User: How does this minibinder sit on its target, a GatB/YqeY domain-containing protein from Candidatus Troglogloeales bacterium?

Target: MEMQTRLLTEMKEAMKSGDGDRVSVIRLLRSAIKNKEIEKRPGIVKGQEQSLTEAEVLQVIASAVKQRKESIEIFLKENRSDLVDKEKKELAILESYLPKALSEEELNQIIKDAILKSGATTMKQMGDVMKLLMPKIMGKADGKQVSEMVRASLAH

Starting design: QLERFAGSRFTPQEREFLRDMYGHLEEYSAEQLRRTLRILRNLRGFEVTPPFEAFFEELIRAAQ

A model of the two together, with the target as the first chain:
Amino acid sequence: MEMQTRLLTEMKEAMKSGDGDRVSVIRLLRSAIKNKEIEKRPGIVKGQEQSLTEAEVLQVIASAVKQRKESIEIFLKENRSDLVDKEKKELAILESYLPKALSEEELNQIIKDAILKSGATTMKQMGDVMKLLMPKIMGKADGKQVSEMVRASLAH
Amino acid sequence: QLERFAGSRFTPQEREFLRDMYGHLEEYSAEQLRRTLRILRNLRGFEVTPPFEAFFEELIRAAQ
């Protein structure tokens, strides 16, 4: 099922069952997805709308996960356990929408294949490699980790 | 349809909610509708205005 259809369906079910935390999280995600669609194609004429790809939607969800993890770290340092608990509830809901994380071995293989397919041999071509990688790793791997692994491979 | 009656009566957020949800709300029990309204009152960035509340109370009455 496409993620955006799934999100709407689950919001309806959460409303019916009284799960306000899930409703709140899904509503924020749907808003973030719509905003991203606008950024991608400003001034889109009605009837020529361009939806985000599944990978782009997963990127929105992954970004929301990352933001929650960063907020948790800050709130822990500030001894704000009340805010930590709130963020953890939202984090758990967000993580339920992400696919299973790639193992390091799986990630290495995907990176090697992308480098080979792009023909990249230098750091100048890292953007080309990342462009091929993004659809395959979105929501399944840490972007910083992936960038470091690609850099290491190209420095060979 | 609901969109026909939704001009300036409702806020943009209320109209969006009804666009997504109205067809399903007709299938909800009165209890489920009360639960939904309670959730909406507690959402950040969503204001339950008096016209919207009155509309929702009519849905609840019809479901009883």
């Amino acid at each position: 099922m496409e993620m955006q259809t799934r999100l709407l369906t689950e919001m309806k079910e959460a409303m019916k069952s009284g799960d306000g935390d899930r409703v709140s999280v899904i509503r924020l995600l749907r808003s973030a997805i719509k905003n991203k669609e606008i950024e991608k194609r400003p001034g889109i004429v009605k009837g020529q709308e361009q939806s985000l790809t599944e990978a782009e939607v997963l990127q929105v969800i992954a970004s929301a996960v990352k933001q929650r993890k960063e907020s948790i770290e800050i709130f822990l340092k500030e001894n704000r356990s009340d805010l930590v608990d709130k963020e953890k509830k939202e984090l758990a809901i967000l993580e339920s929408y992400l696919p299973k994380a790639l193992s390091e071995e799986e990630l290495n293989q995907i990176i090697k294949d992308a480098i080979l397919k792009s023909g990249a041999t230098t750091m100048k071509q890292m953007g080309d490699v990342m462009k091929l990688l993004m659809p395959k790793i979105m929501g399944k791997a840490d972007g910083k980790q992936v960038s470091e692994m690609v850099r290491a491979s190209l420095a060979h | 349809q609901l969109e026909r009656f939704a001009g300036s009566r409702f806020t943009p957020q209320e109209r969006e909610f009804l666009r997504d949800m109205y067809g399903h709300l007709e299938e909800y029990s009165a209890e489920q509708l009360r639960r939904t309204l309670r959730i909406l009152r507690n959402l950040r960035g969503f204001e339950v205005t008096p016209p919207f509340e009155a509309f929702f109370e009519e849905l609840i009455r019809a479901a009883q």

Advisor: The structures and binding effects here are predictions, and experiments might disagree. The binder's first two helices surround target Met15 with Phe17, Met21 and Ile39. On helix 1, Glu16 and Asp20 form salt bridges with target Lys34 and Arg30. On helix 2, Arg35 hydrogen-bonds to the backbone of target Lys16. In the following loop, Leu43 rests against target Val23 and Ser24, and Phe46 against target Arg27.

User: What happens when the binder takes Asp20 to Glu, Met21 to Arg and Leu40 to Phe?

Advisor: This is predicted to be very damaging, and no reliable binding pose emerges. Lengthening Asp20 may disturb its bridge to target Arg30, while arginine brings charge near target Lys12 and Met15. The starting design stays.

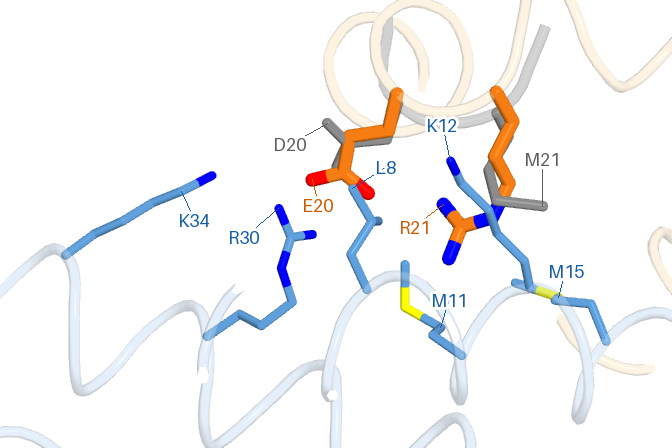
Met21 to Arg and Asp20 to Glu overlaid on the earlier pose near target Lys12, Met15 and Arg30, with old side chains gray, new ones orange and target residues blue. Dashes in these pictures mark polar contacts in a single prediction; some don't hold up in repeat predictions, and the text doesn't count them.

User: What about Phe17 to Leu, Tyr28 to Trp and Thr36 to Ala?

Advisor: Together they are expected to enhance affinity. Loop residue 28 trades a hydrogen bond to the target's Lys12 backbone for packing against Lys12, Met15 and Lys16. On helix 2, Thr36 only grazes target Met15, whereas Ala36 nestles against it and makes a backbone hydrogen bond. Binder Leu40 also reaches Met15, though Leu17 touches it less than phenylalanine does. A closer fit around that methionine may explain the gain. All three mutations carry forward.

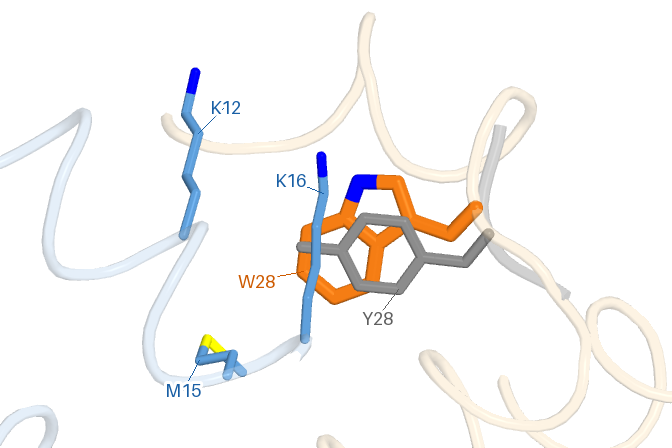
Tyr28 to Trp beside target Lys12, Met15 and Lys16.

User: From there, how do Gln32 to Glu and Arg44 to Glu fare?

Advisor: They are predicted to be tolerated, with affinity about unchanged. Either side chain at 32 lies against target Lys16, and neither at 44 holds a lasting contact in this design. The pair is not kept.

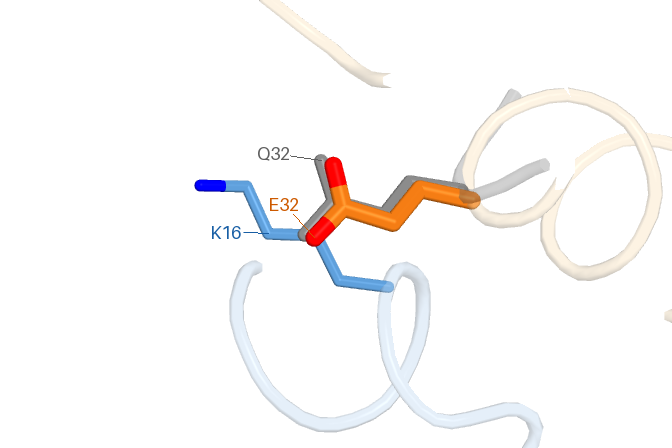
Gln32 to Glu beside target Lys16.

User: And Ile39 to His with Phe46 to Tyr?

Advisor: That pair is expected to reduce affinity sharply, leaving no dependable pose. Ile39 fits against target Met15, Gly18, Gly20 and Val23, a surface that probably suits a polar ring poorly, though the tyrosine may contribute.

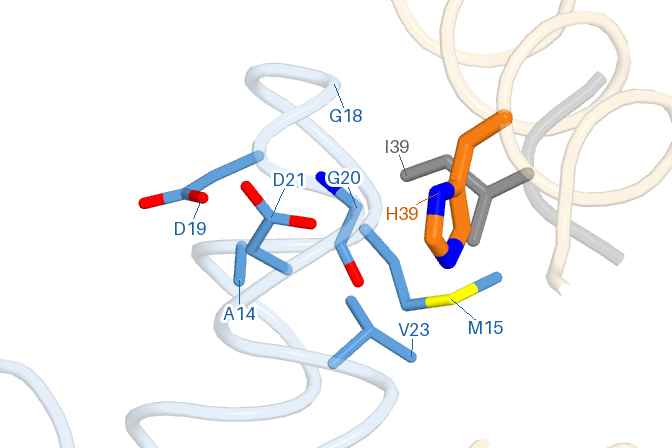
Ile39 to His near target Met15, Gly18, Gly20 and Val23.

User: What of Ile39 to Val with Phe46 to Lys?

Advisor: The combination is predicted to be very damaging. Val39 keeps target Gly18, Gly20 and Val23 but loses Met15. Position 46 gives up its light touch on target Arg27, and binder Leu43 leaves Val23. Lysine near Arg27 may be repelled, but this trial cannot separate the mutations.

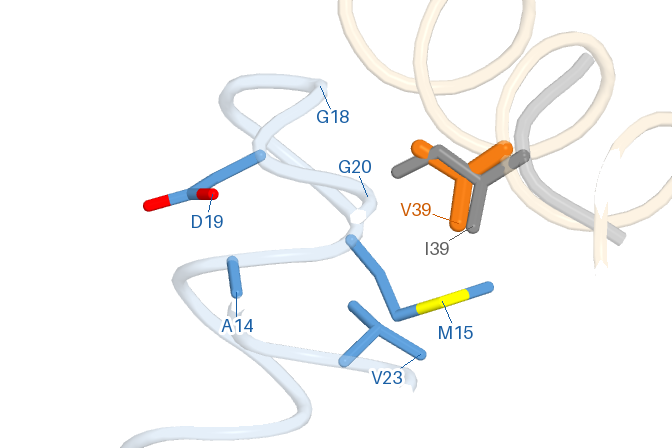
Ile39 to Val near target Met15, Gly18, Gly20 and Val23.

User: How about Glu16 to Asp, Leu17 to Ile and Phe46 to Tyr?

Advisor: These are expected to reduce affinity. The salt bridge to target Lys34 disappears, plausibly because aspartate is too short. Positions 17 and 46 lose their faint contacts, and binder Leu43 again leaves target Val23.

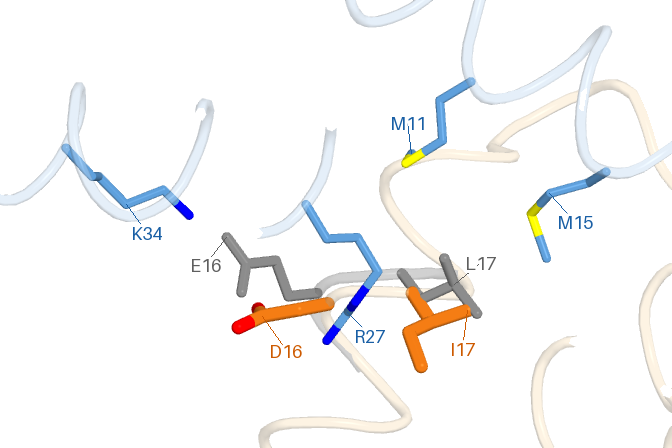
Leu17 to Ile and Glu16 to Asp near target Met11, Met15 and Lys34.

User: What does Ile39 to Asp with Phe46 to Tyr do?

Advisor: It is predicted to be severely damaging, and the binder has no clear placement. Burying a carboxylate against target Met15 and Val23 would likely be costly, since it must shed water without gaining a charged partner.

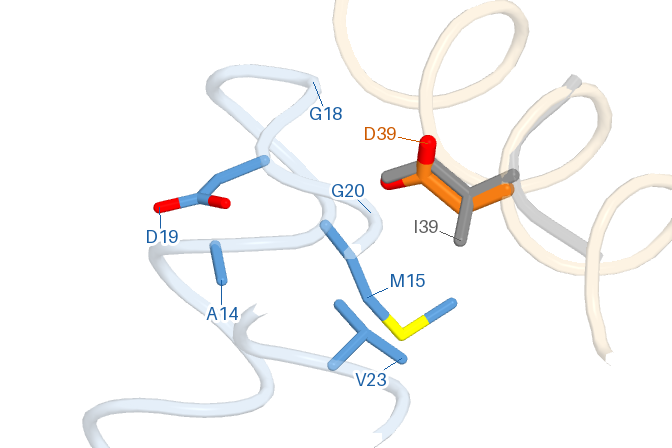
Ile39 to Asp overlaid on the earlier pose near target Met15 and Val23.

User: And Leu40 to Phe with Leu43 to Lys?

Advisor: They are expected to reduce affinity greatly, with no trustworthy complex to inspect. In the best design so far, Leu40 touches target Met15 and Leu43 covers Val23, Ser24 and Arg27. Phenylalanine may crowd the first site, while lysine brings like charge toward Arg27.

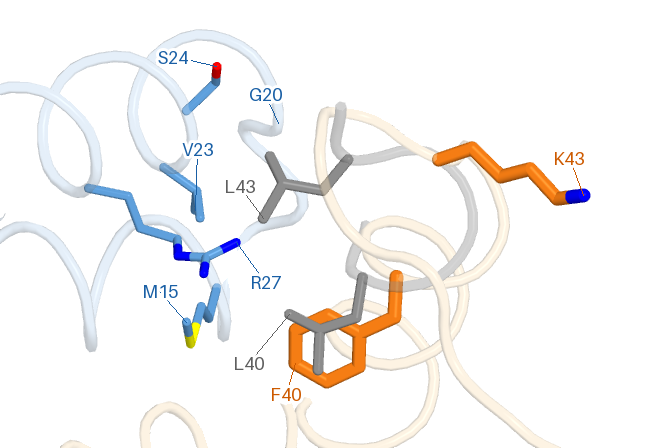
Leu43 to Lys and Leu40 to Phe near target Met15, Val23 and Arg27.

User: What follows from Glu16 to Arg, Asp20 to Asn and Phe46 to Leu?

Advisor: This set is predicted to be highly damaging, and the pose becomes uncertain. Both acidic partners of target Lys34 and Arg30 are gone, and one becomes positive, which probably spoils the charge match along helix 1.

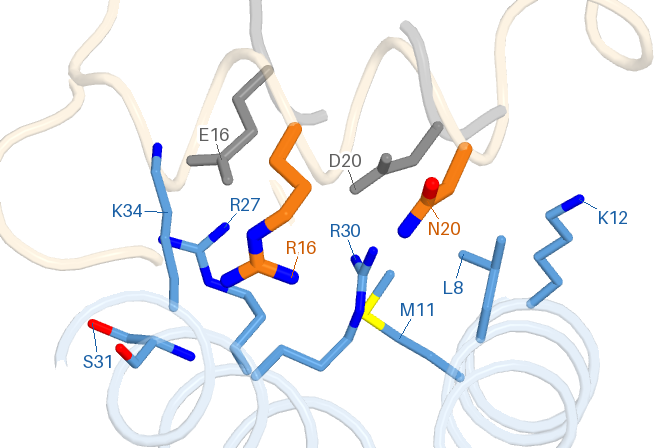
Asp20 to Asn and Glu16 to Arg overlaid on the earlier pose near target Arg30 and Lys34.

User: How do Met21 to Gly and Arg35 to Tyr compare?

Advisor: They are expected to reduce affinity steeply, with no settled pose. Glycine removes a side chain covering target Met15 and may loosen helix 1. Tyrosine may not reproduce Arg35's hydrogen bond to the target's Lys16 backbone or its fit along Ser17 and Gly18.

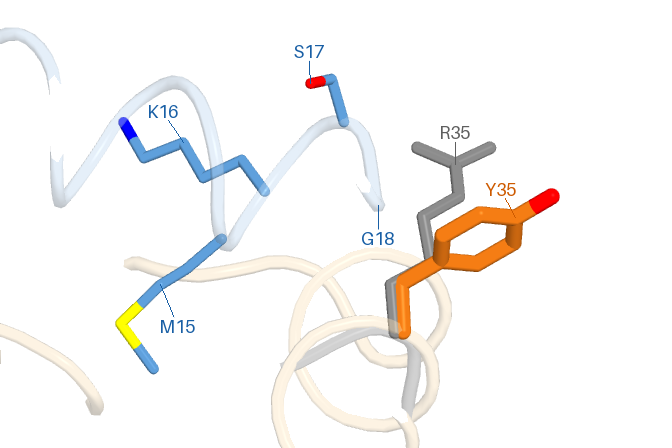
Arg35 to Tyr overlaid on the earlier pose near target Lys16, Ser17 and Gly18.

User: What about Gln13 to Arg with Leu17 to Ile?

Advisor: The predicted effect is very damaging. Gln13 on helix 1 has no stable contact, but arginine there lands near target Arg27, suggesting repulsion. Residue 17 still only brushes the target, now at Met15 and Arg27 instead of Met11 and Met15.

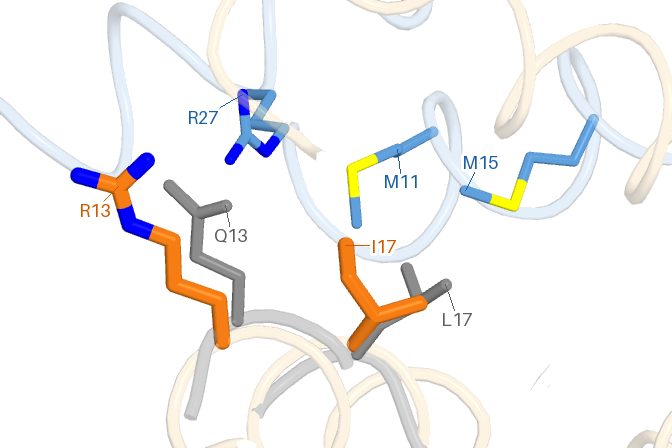
Leu17 to Ile and Gln13 to Arg near target Met11, Met15 and Arg27.

User: And Gln32 to Ala with Ala36 to Asn?

Advisor: These are expected to reduce affinity substantially, and no convincing pose remains. Ala36 sits so close to target Met15 that asparagine may not fit, while trimming Gln32 leaves less to lean on target Lys16.

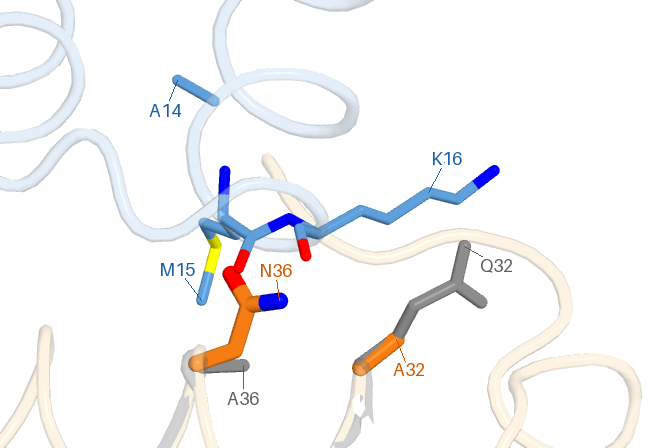
Ala36 to Asn and Gln32 to Ala overlaid on the earlier pose near target Met15 and Lys16.

User: How does a trial of Leu17 to His, Gln32 to Asn and Ile39 to Ser turn out?

Advisor: It is predicted to be strongly damaging, with the binder's position unresolved. Two hydrophobic side chains flanking target Met15 become polar, which likely weakens the nonpolar center of the interface.

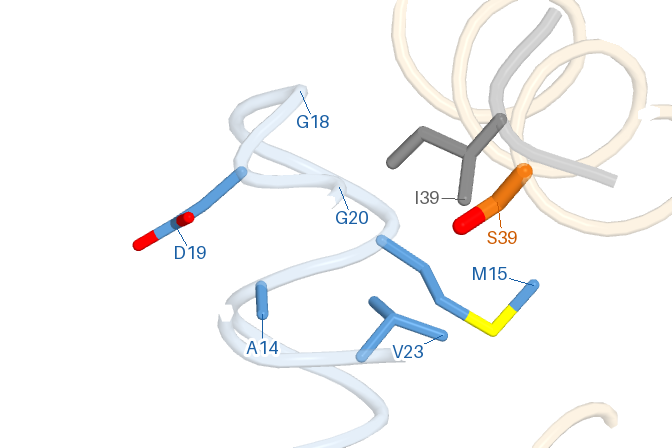
Ile39 to Ser overlaid on the earlier pose near target Met15 and Val23.

User: What of Glu16 to Gln, Asp20 to Val and Arg35 to Gln?

Advisor: Together they are expected to reduce affinity drastically, giving no reliable pose. Neutral residues cannot form the salt bridges to target Lys34 and Arg30, and Gln35 may fall short of the target's Lys16 backbone.

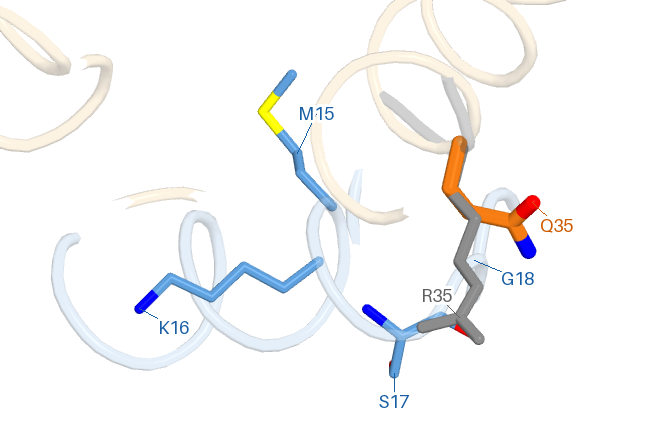
Arg35 to Gln overlaid on the earlier pose near target Lys16, Ser17 and Gly18.

User: And Gln13 to Glu, Arg35 to Ser and Leu43 to Tyr?

Advisor: This trio is predicted to be very damaging, and the complex is ill-defined. Serine lacks Arg35's reach along target Lys16 to Gly18, and tyrosine may be too bulky where Leu43 meets target Val23.

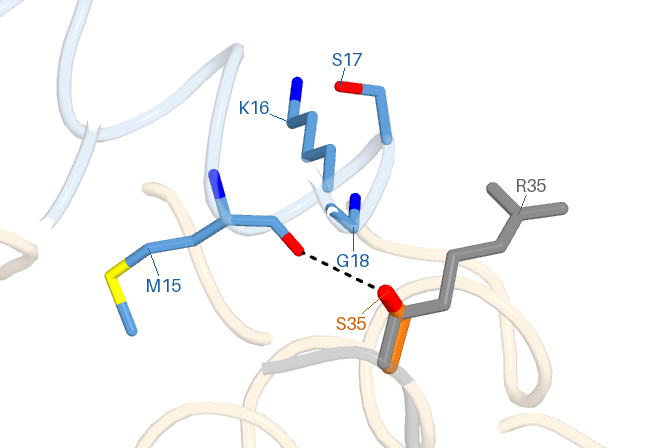
Arg35 to Ser near target Lys16, Ser17 and Gly18.

User: What happens with Glu16 to Gln, Ala36 to Asp and Ile39 to Val?

Advisor: They are expected to reduce affinity heavily, with no credible pose. Plausible causes are the lost charge pairing with target Lys34 and an aspartate forced against target Met15. Valine's share is unknown.

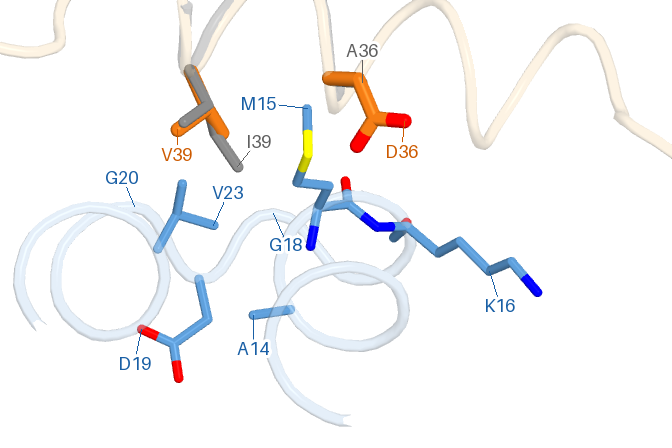
Ile39 to Val and Ala36 to Asp overlaid on the earlier pose near target Met15, Gly18 and Val23.

User: How about Tyr22 to Glu with Ile39 to Val?

Advisor: This pair is predicted to be advantageous, and it gives the best design so far. Val39 loses target Met15 but retains Gly18, Gly20 and Val23, while binder Met21 regains contact with target Lys12. Loop residue 22 has no lasting contact either way, so the contacts do not fully explain the gain. Valine can evidently fit, which casts suspicion on its earlier companion, Phe46 to Lys.

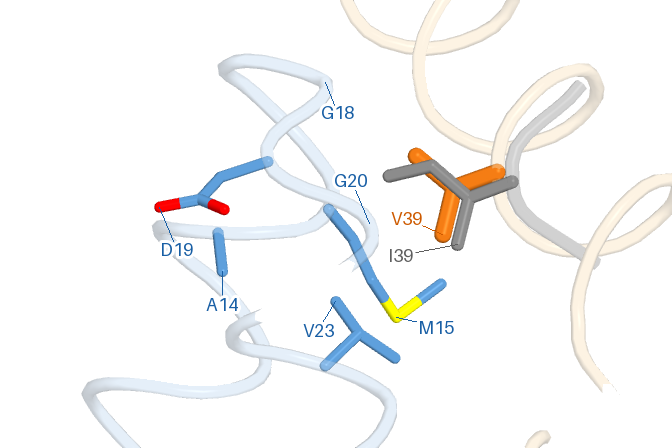
Ile39 to Val near target Met15, Gly18, Gly20 and Val23.

User: On that design, what do Leu17 to Phe, Leu40 to Ala and Phe55 to Tyr do?

Advisor: They are predicted to be tolerated, with little net change. Either residue at 17 rests on target Met15. Ala40 loses Met15 while binder Val39 gains it, perhaps compensating, and position 55 on helix 3 makes no steady contact. These mutations are not kept.

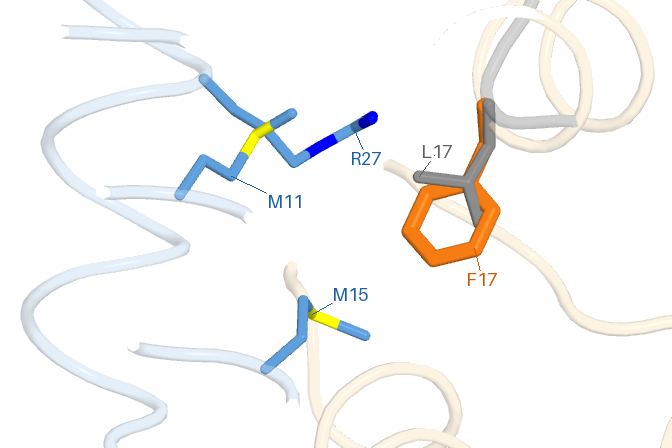
Leu17 to Phe near target Met11, Met15 and Arg27.

User: And Glu16 to Tyr with Ala36 to Tyr?

Advisor: That is expected to reduce affinity sharply, leaving the pose in doubt. Tyr16 cannot form the salt bridge to target Lys34, and a large ring at 36 probably collides with target Met15.

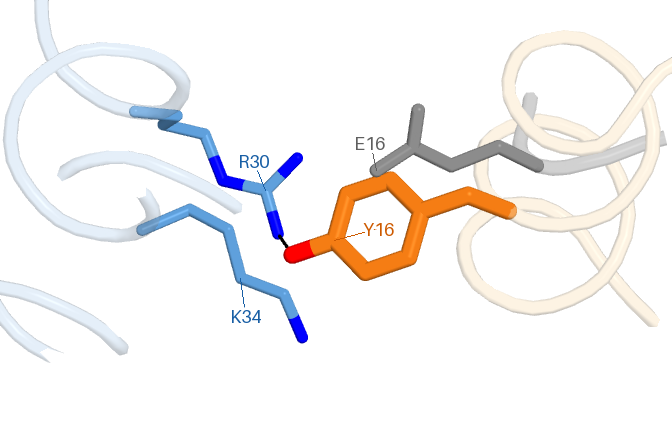
Glu16 to Tyr near target Arg30 and Lys34.

User: Which design comes out best overall?

Advisor: The one carrying Phe17 to Leu, Tyr22 to Glu, Tyr28 to Trp, Thr36 to Ala and Ile39 to Val. Together these are expected to enhance affinity greatly over the start, and the interface is modelled with confidence.

Final design: QLERFAGSRFTPQERELLRDMEGHLEEWSAEQLRRALRVLRNLRGFEVTPPFEAFFEELIRAAQ

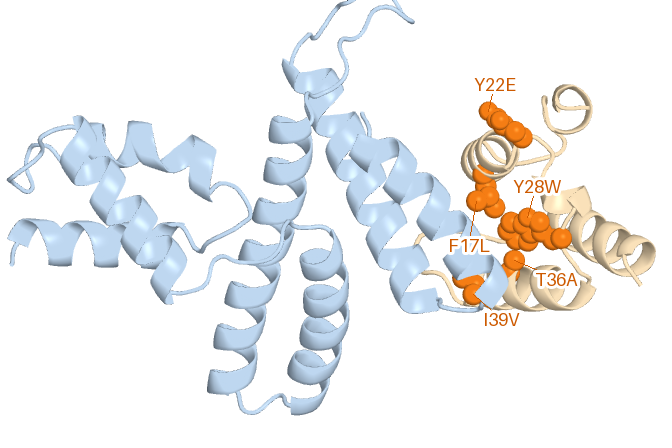
The final complex, with the target pale blue, the binder pale orange and side chains that differ from the start as orange spheres.

User: What does this target want from a binder?

Advisor: The predictions favor a hydrophobic cradle for target Met15, formed by binder Leu17, Met21, Trp28, Leu40 and a small Ala36. They also favor a branched, nonpolar residue at 39 against target Gly18, Gly20 and Val23, with Leu43 and Phe46 lying along target Arg27. Around that core, acidic Glu16 and Asp20 pair with target Lys34 and Arg30, and the long Arg35 reaches the target's Lys16 backbone.

Because the mutations come in groups, individual lessons are inferences. Still, the predictions argue against larger residues at 36, polar ones at 39, positive charge near target Arg27 from positions 13, 43 or 46, and giving up Arg35 or either salt bridge.